Q: A tyrosine on a helix of the target, antibiotic biosynthesis monooxygenase from Halobacteria, lies near hydrophobic strand residues and an acidic loop. What does a nanobody need to fit this site? Numbering runs sequentially along each chain, not by an antibody scheme.

Target: MIVLHASFPIKPEKREQAIELTDDLVEGSNQEDGTIEYRATVDLQDENVIRFIERYEDAEALEAHTQTDHYQAFGEHLPDLLDGEPEVLRFDVESMEALDV

Starting nanobody: EVQLLESGGGLVQPGGSLRLSCAASGFTFSNAAMSWVRQAPGKGPEWVSGILAALGFIYYADSVKGRFTISRDNSKNTLYLQMNSLRAEDTAVYYCARGILRDVDSRNYYRGQGTLVTVSS

Here is the predicted structure of the unmutated complex.
């Protein structure tokens, strides 16, 4: 299982546009066969950072995700939206367990 | 210290080709988005192309789309610009820069001393 944590620093004047553009990306990503979870969030400590939390069955599923129309369409907007360098962290995980809280 | 060293510029006829290189040091090149920026004599800087590190996205200014190809070799800490079908208006000093932001007036981005490309018949 692969987990991605991505962060995208957004120009303050482009924040609303960037948030709206995530709708099709999130919807399309959650329909992909190999995608377990795909979520977009706004960072509460920095309202101009959009974060993605992503889970894929394997590396083949992640590669397939990068070839989709919704992934490519979002990527075309990035130079106009970004206020800094994005960060993408990949975690190769052997197990995951939901804890009682 | 961040260092960016551009090379591969020169004199070429219209329709010709050049390959620019940028040797990078002083930062983790494989994690950095990179760009090419050019400045023609007597003009302000113009963003040409950019490449993201992890996401595989590549971007071009409309004026160079289909003629220029950006690439990177993370094992050599080197950024490239293949320039084909060169025109007189491509004459400029070419800089490599860290970042993908099209705001070429940002003083927060490091860039090298540049390499001169002259396209002349």
């Amino acid at each position: 299982m692969i987990v991605l944590h991505a962060s995208f620093p957004i120009k303050p004047e482009k924040r609303e546009q960037a948030i709206e553009l995530t709708d099709d990306l999130v919807e399309g990503s959650n329909q992909e066969d190999g995608t377990i979870e795909y979520r977009a969030t706004v960072d509460l400590q920095d309202e101009n950072v959009i974060r993605f939390i992503e889970r894929y069955e394997d590396a083949e599923a992640l590669e397939a995700h990068t070839q989709t129309d919704h992934y490519q369409a979002f990527g075309e907007h990035l130079p106009d939206l970004l206020d800094g360098e994005p960060e993408v962290l990949r975690f190769d995980v052997e197990s995951m367990e939901a804890l009682d809280v | 210290e961040v260092q960016l060293l551009e090379s591969g510029g020169g004199l070429v006829q219209p329709g010709g080709s050049l390959r620019l290189s940028c040797a990078a040091s002083g930062f983790t090149f494989s994690n950095a988005a990179m760009s090419w920026v050019r400045q023609a004599p007597g003009k302000g800087p113009e963003w040409v192309s950019g490449i993201l590190a992890a996401l595989g996205f590549i971007y071009y200014a409309d004026s160079v789309k289909g003629r220029f190809t950006i690439s990177r070799d993370n094992s050599k800490n080197t950024l490239y610009l293949q320039m084909n079908s060169l025109r007189a208006e491509d004459t400029a000093v070419y800089y490599c820069a860290r970042g993908i932001l099209r705001d070429v007036d940002s003083r927060n981005y490091y860039r090298g001393q540049g390499t001169l490309v002259t396209v002349s018949s």

A: Every structure and binding effect here is predicted by computation, not measured in a laboratory. At the start, the binder's CDR2 loop sets Leu55, Phe57 and Tyr59 around that tyrosine, Tyr71, and its helix. From CDR3, Leu101 meets target Leu82, and Arg102 pairs with target Asp80.

Q: Binder Ala32, in CDR1, grazes target Glu85. What does p.Ala32Pro do?

A: The candidate is a better predicted binder and becomes the incumbent, the design that later edits build on. Proline also only grazes Glu85, and binder Tyr59 loses contact with target Glu76, so contacts don't explain the gain. Proline may stiffen the loop.

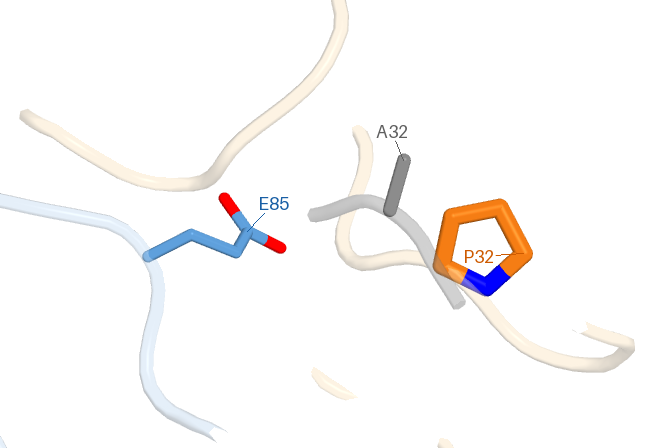
The edit p.Ala32Pro beside target Glu85, with the old side chain gray, the new one orange and target residues blue. Only one of the repeated predictions is pictured each time, with dashes for its possible hydrogen bonds; a bond that most other predictions lack is treated as absent in the text.

Q: Binder Phe57 lies against target Tyr71, Gln72, Gly75 and Leu78. How does p.Phe57Asp fare?

A: It is a far poorer predicted binder, with no reliable placement on the target. A short, charged side chain probably cannot replace a ring covering this largely nonpolar helix face.

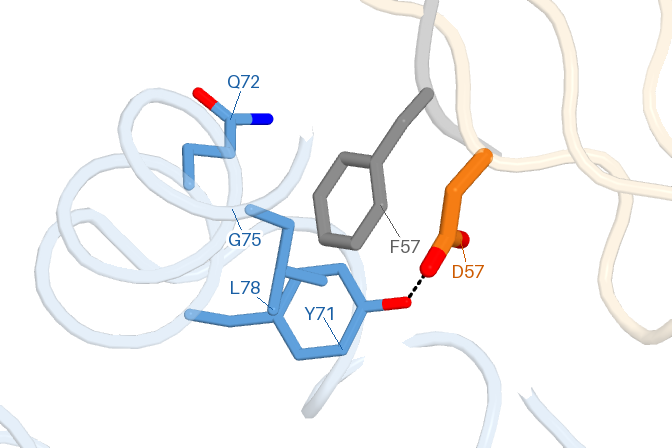
The edit p.Phe57Asp with target Tyr71, Gln72, Gly75 and Leu78.

Q: And p.Tyr59Gly? That tyrosine rests on target Gly75 and Pro79 and hydrogen-bonds to the Gly75 backbone.

A: The result is a much poorer predicted binder whose pose is uncertain. Glycine has neither ring nor hydroxyl, and it may also loosen the backbone.

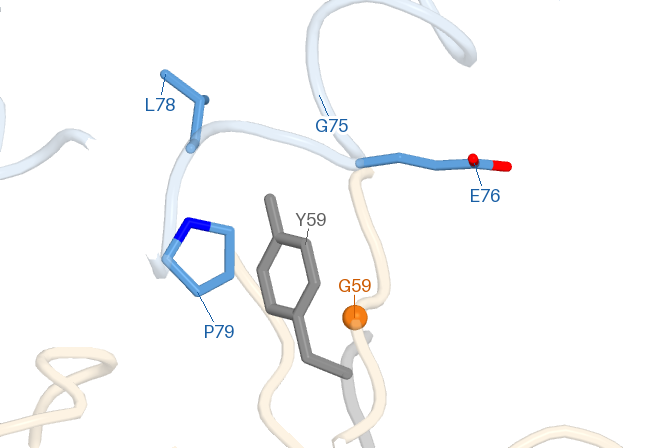
The edit p.Tyr59Gly with target Gly75, Glu76, Leu78 and Pro79.

Q: Binder Asn108, in CDR3, has no lasting contact with the target. What about p.Asn108Gly?

A: It is neither a better nor a poorer predicted binder, so the incumbent stays. Glycine finds no partner either, which may be why little changes.

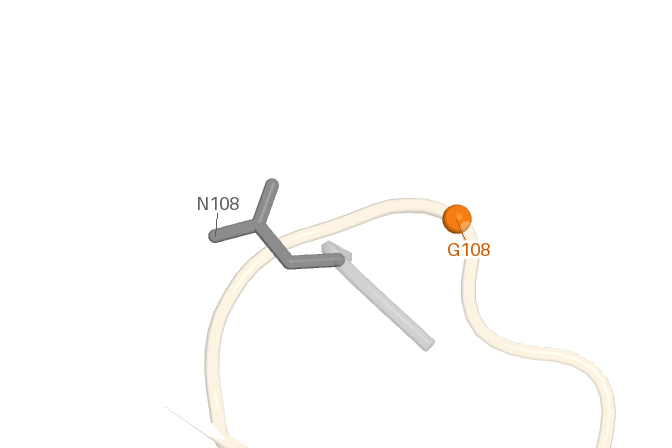
The edit p.Asn108Gly, with the old binder laid onto the new pose and no target residue near enough to draw.

Q: Binder Leu55 nestles against target Phe8 and Val88, with a backbone hydrogen bond to Tyr71. What happens with p.Leu55Trp?

A: This candidate is a far poorer predicted binder and cannot be placed with confidence. Tryptophan is hydrophobic too, but probably too bulky for the space between strands and helix.

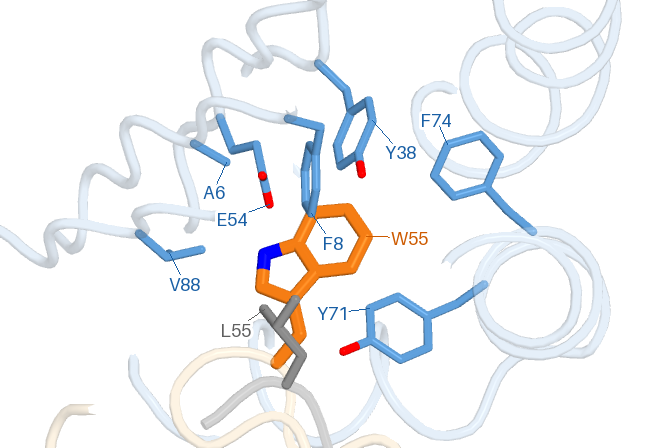
The edit p.Leu55Trp among target residues including Phe8, Tyr71, Phe74 and Val88.

Q: What of p.Leu101Asn + p.Tyr109Phe, in CDR3? Leu101 now only brushes target Leu82, and Tyr109 has no steady partner.

A: The pair makes a better predicted binder, and both edits enter the incumbent. Asn101 hydrogen-bonds to target Lys11 and the Leu82 backbone. Binder Ile100 gains contact with target Leu78, Tyr59 regains target Glu76, and Arg102 bonds backbone to backbone with target Pro79. A polar amide plausibly suits the target's loop, though this candidate alone cannot separate the edits.

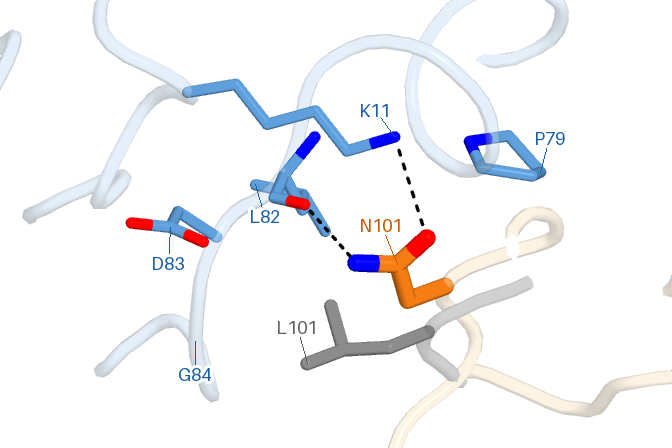
The edit p.Leu101Asn with target Lys11, Pro79, Leu82, Asp83 and Gly84.

Q: Binder Pro32 skims target Glu85, while Leu55 still meets target Phe8, Val88 and Tyr71. How does p.Pro32Tyr + p.Leu55Arg do?

A: It is a much poorer predicted binder, lacking a dependable pose. Burying arginine's charge among hydrophobic residues is a likely cost, but losing the proline may contribute.

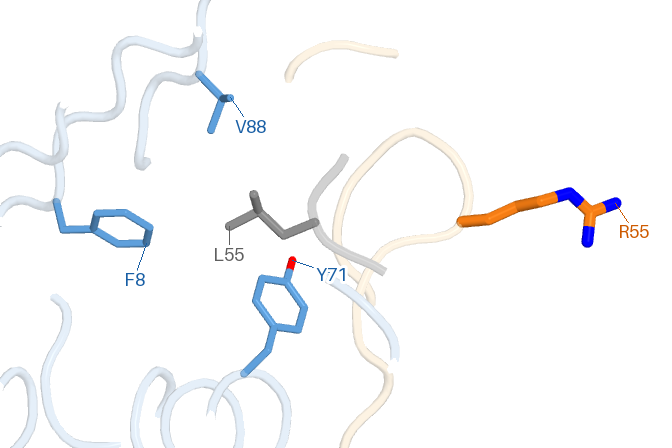
The edit p.Leu55Arg, laid onto the earlier design's pose, with target Phe8, Tyr71 and Val88.

Q: What about p.Phe29Lys + p.Leu55Tyr? It replaces the same leucine, along with a CDR1 phenylalanine that lightly touches target Glu85 and Glu87.

A: That gives a poorer predicted binder. Lys29 only skims target Glu85, Pro86 and Glu87. Tyr55 keeps leucine's contacts and adds target Ala6, but binder Asn101 loses its bond to target Lys11. The ring may fit less well, though either edit could be responsible.

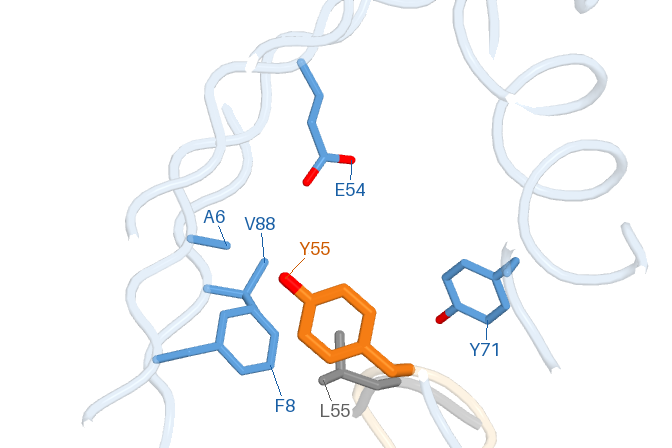
The edit p.Leu55Tyr with target Ala6, Phe8, Glu54, Tyr71 and Val88.

Q: Binder Asn101 bonds to target Lys11 and the Leu82 backbone. What does the reversal p.Asn101Leu show?

A: With leucine back, the candidate is a poorer predicted binder. Leu101 hardly reaches Leu82, binder Ile100 leaves target Leu78, and Arg102 loses its backbone bond to target Pro79. Since binder Phe109 remains, this isolates a benefit from asparagine, which probably anchors its stretch of CDR3.

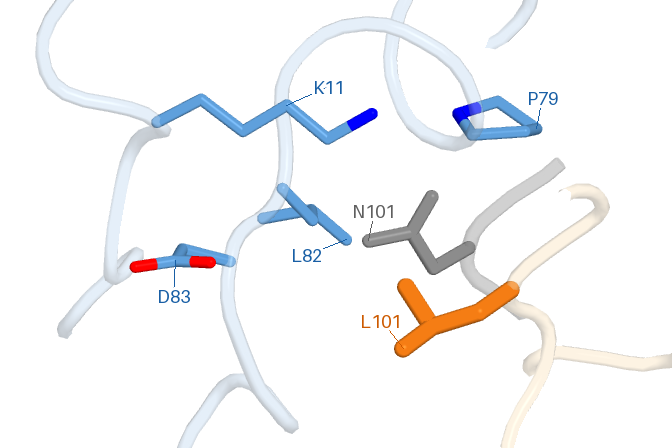
The edit p.Asn101Leu with target Lys11, Pro79, Leu82 and Asp83.

Q: And p.Leu55Phe alone, in leucine's place against target Phe8 and Val88?

A: It is a poorer predicted binder. Phenylalanine keeps those contacts and the bond to target Tyr71, and also reaches target Ala6, Pro86 and Glu87. Touching more residues need not mean fitting better, and a rigid ring may crowd this space.

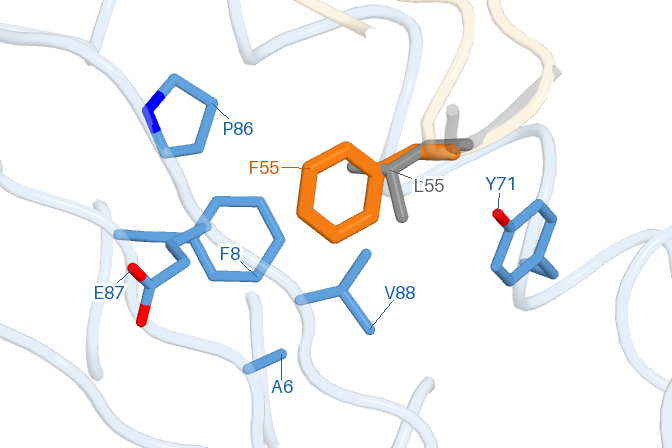
The edit p.Leu55Phe with target Ala6, Phe8, Tyr71, Pro86, Glu87 and Val88.

Q: Binder Ala33, in CDR1, makes a backbone hydrogen bond to target Glu85. What comes of p.Ala33Leu?

A: A comparable predicted binder, so the edit is not kept. Leu33 lacks that bond and just brushes target Pro79. Binder Leu52 trades target Pro86 for Leu78, Ile100 trades target Leu78 for Asp83, Leu55 gains target Pro86, and Asn101 loses target Lys11. The gains and losses seem to cancel.

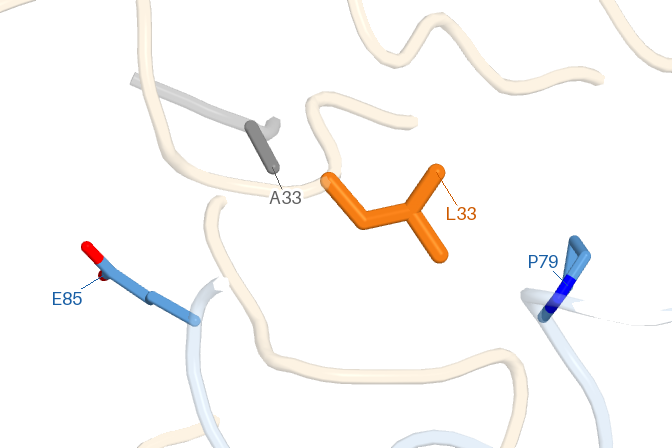
The edit p.Ala33Leu with target Pro79 and Glu85.

Q: Binder Arg102 lies on target Pro79, bonds to its backbone and forms a salt bridge with Asp80, while binder Asn108 has no stable contact. What about p.Arg102Asn + p.Asn108Arg?

A: Together they make a poorer predicted binder. Asn102 keeps the backbone bond and hydrogen-bonds to Asp80, but the packing and charge pairing go, as does binder Tyr59's contact with target Glu76. Arg108 forms a salt bridge with target Asp83, which apparently does not compensate, though the edits are not separated.

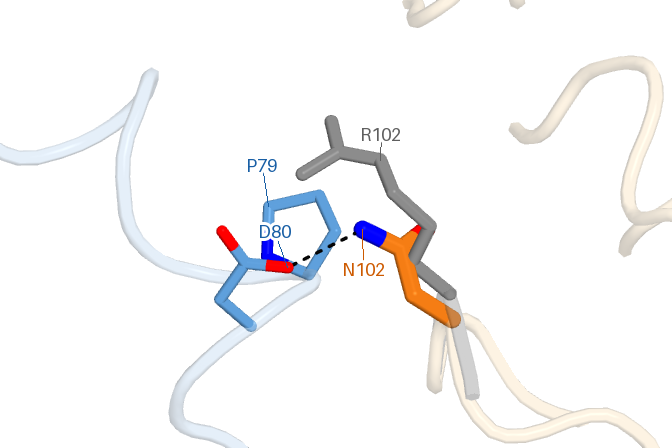
The edit p.Arg102Asn with target Pro79 and Asp80.

Q: How does p.Phe57Trp fare, where phenylalanine covers target Tyr71, Gln72, Gly75 and Leu78?

A: The candidate is a poorer predicted binder. Tryptophan reaches target Phe8 but gives up Gln72, and binder Asn101 loses target Lys11. The larger ring may sit less snugly along the helix.

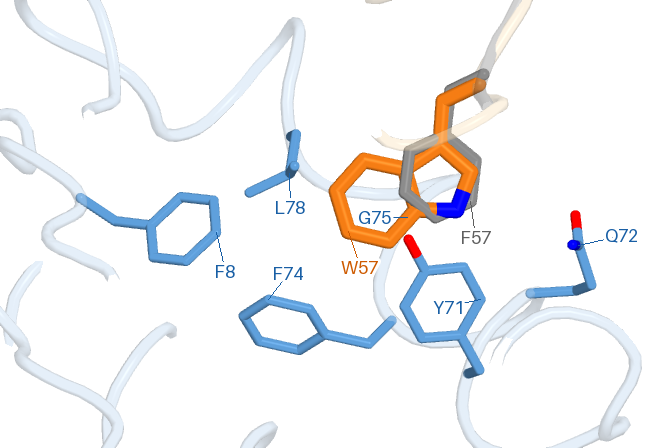
The edit p.Phe57Trp with target Phe8, Tyr71, Gln72, Phe74, Gly75 and Leu78.

Q: Binder Ile100, in CDR3, presses against target Leu78, Pro79 and Leu82. What does p.Ile100Phe do?

A: It yields a poorer predicted binder. Phe100 loses Leu78, binder Asn101 loses its hydrogen bonds, and Tyr59 leaves target Glu76. Binder Ala33, Ala54 and Leu55 gain packing against target Glu85, Val88 and Pro86 respectively, so the ring may tilt the binder at CDR3's expense.

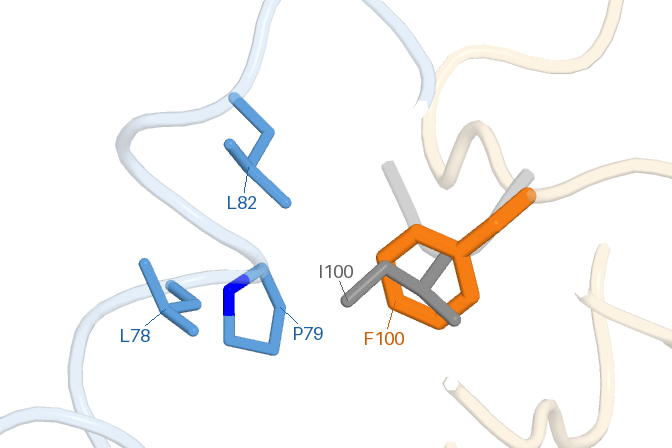
The edit p.Ile100Phe with target Leu78, Pro79 and Leu82.

Q: Binder Phe57 and Tyr59 together cover the target's helical surface from Tyr71 to Pro79. What happens with p.Phe57Ile + p.Tyr59Trp?

A: This is a far poorer predicted binder. Ile57 retains only target Tyr71 and Gly75, while Trp59 keeps tyrosine's contacts and adds target Leu78. Reduced coverage at 57 is a plausible cause, but bulk at 59 could also matter.

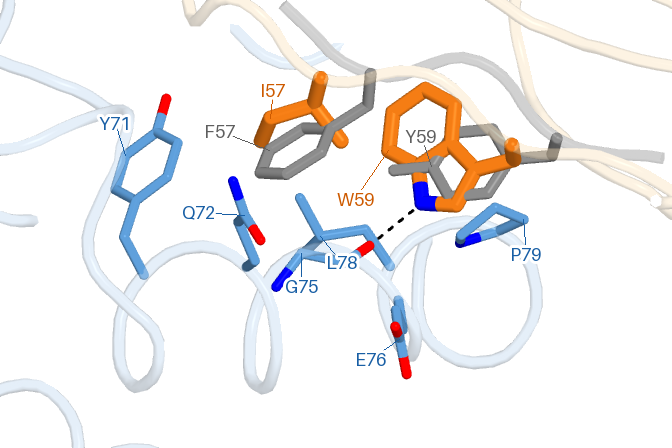
The edits p.Phe57Ile + p.Tyr59Trp with target Tyr71, Gln72, Gly75, Glu76, Leu78 and Pro79.

Q: And p.Leu55Val + p.Phe57Thr, replacing the leucine on target Phe8 and Val88 and the ring on the Tyr71 helix?

A: A much poorer predicted binder results, with no trustworthy pose. Both side chains shrink, probably leaving too little hydrophobic contact, although neither can be blamed alone.

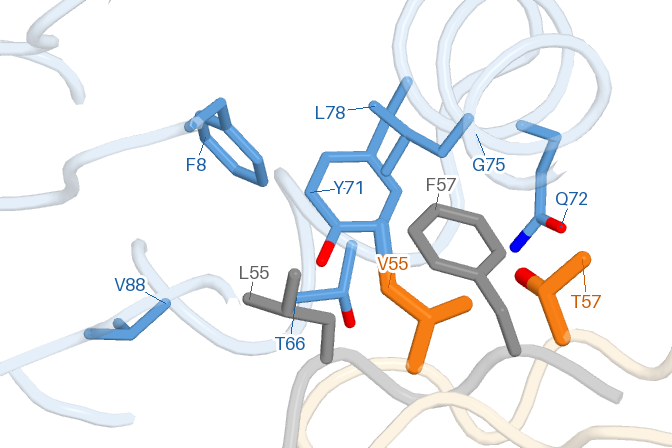
The edits p.Leu55Val + p.Phe57Thr with target residues including Phe8, Tyr71, Leu78 and Val88.

Q: Binder Phe29 makes only glancing contact with target Glu85 and Glu87. What about p.Phe29Ser?

A: It is a better predicted binder and becomes the incumbent. Serine merely grazes Glu85, and binder Asn101 loses its bond to target Lys11, so the contacts offer no explanation. A small polar residue may suit this acidic edge better than a hydrophobic ring.

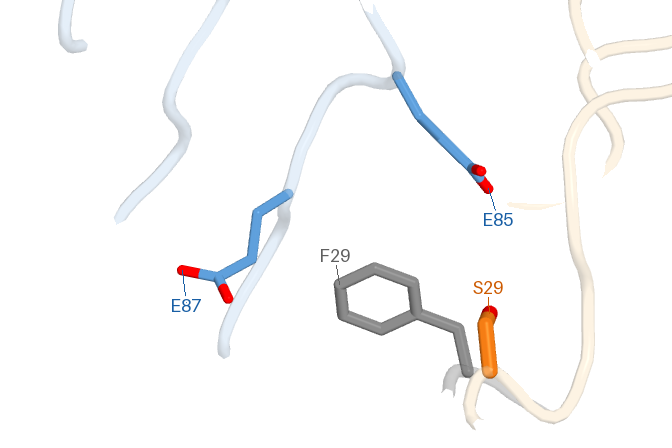
The edit p.Phe29Ser with target Glu85 and Glu87.

Q: Binder Arg107, in CDR3, forms salt bridges with target Glu13 and Asp83, and Leu55 still meets target Phe8, Val88 and Tyr71. How does p.Leu55Ile + p.Arg107His do?

A: The pair gives a poorer predicted binder. Isoleucine preserves leucine's contacts and binder Asn101 regains target Lys11, but His107 has no steady partner. Histidine is shorter and mostly neutral, so the lost salt bridges are the likelier cause, though isoleucine's shape may contribute.

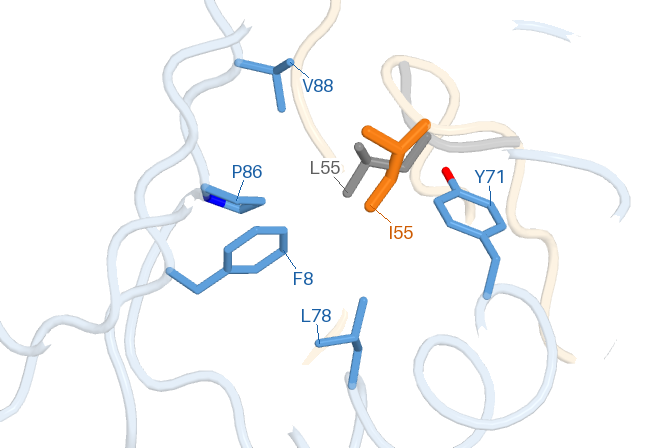
The edit p.Leu55Ile with target Phe8, Tyr71, Leu78, Pro86 and Val88.

Q: In the incumbent, Asn101 bonds to the backbone of target Leu82. What does p.Asn101Ile do?

A: It makes a far poorer predicted binder. Ile101 holds no stable contact, and binder Ile100 slips off target Leu78. Like leucine, isoleucine has no side-chain hydrogen-bonding group, which suggests the bond to Leu82 matters.

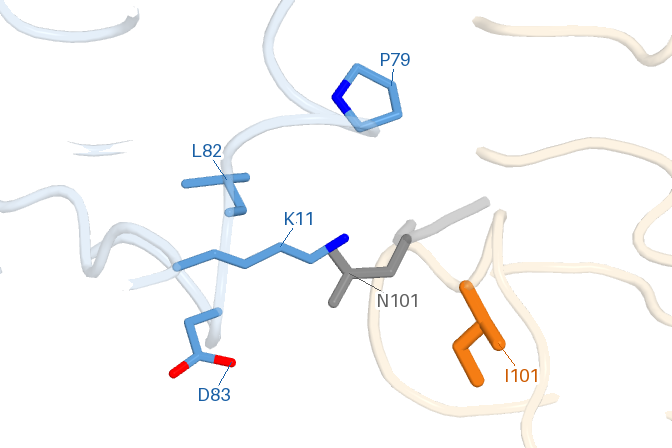
The edit p.Asn101Ile with target Lys11, Pro79, Leu82 and Asp83.

Q: Which design comes out best overall?

A: The incumbent carrying p.Phe29Ser + p.Ala32Pro + p.Leu101Asn + p.Tyr109Phe. It is a far better predicted binder than the start, with moderate confidence in its modelled interface.

Final nanobody: EVQLLESGGGLVQPGGSLRLSCAASGFTSSNPAMSWVRQAPGKGPEWVSGILAALGFIYYADSVKGRFTISRDNSKNTLYLQMNSLRAEDTAVYYCARGINRDVDSRNFYRGQGTLVTVSS

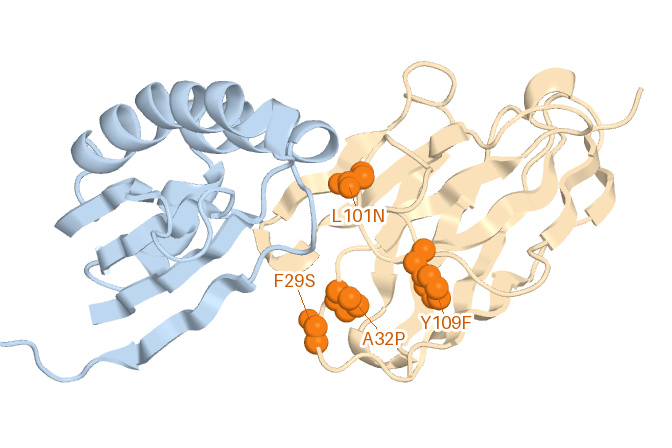
The whole final complex, with the target pale blue, the binder pale orange and side chains that differ from the start as orange spheres.

Q: So what does this target want from a binder?

A: The predictions favor closely sized hydrophobic residues in CDR2: leucine at 55 against target Phe8 and Val88, phenylalanine at 57 along the Tyr71 helix, and tyrosine at 59 bonding to the backbone of target Gly75.

In CDR3 they favor isoleucine at 100 and asparagine at 101, whose bond to the backbone of target Leu82 seems more important than its bond to Lys11. Arginines at 102 and 107 appear to suit target Asp80, Glu13 and Asp83, though that evidence comes from paired edits. At the CDR1 edge, serine at 29 and proline at 32 are preferred despite little contact.

They disfavor aromatic rings at binder positions 55 and 100, aspartate or tryptophan at 57, glycine at 59, and hydrophobic side chains at 101. Extra bulk tends to weaken predicted binding here, even when it reaches more of the target.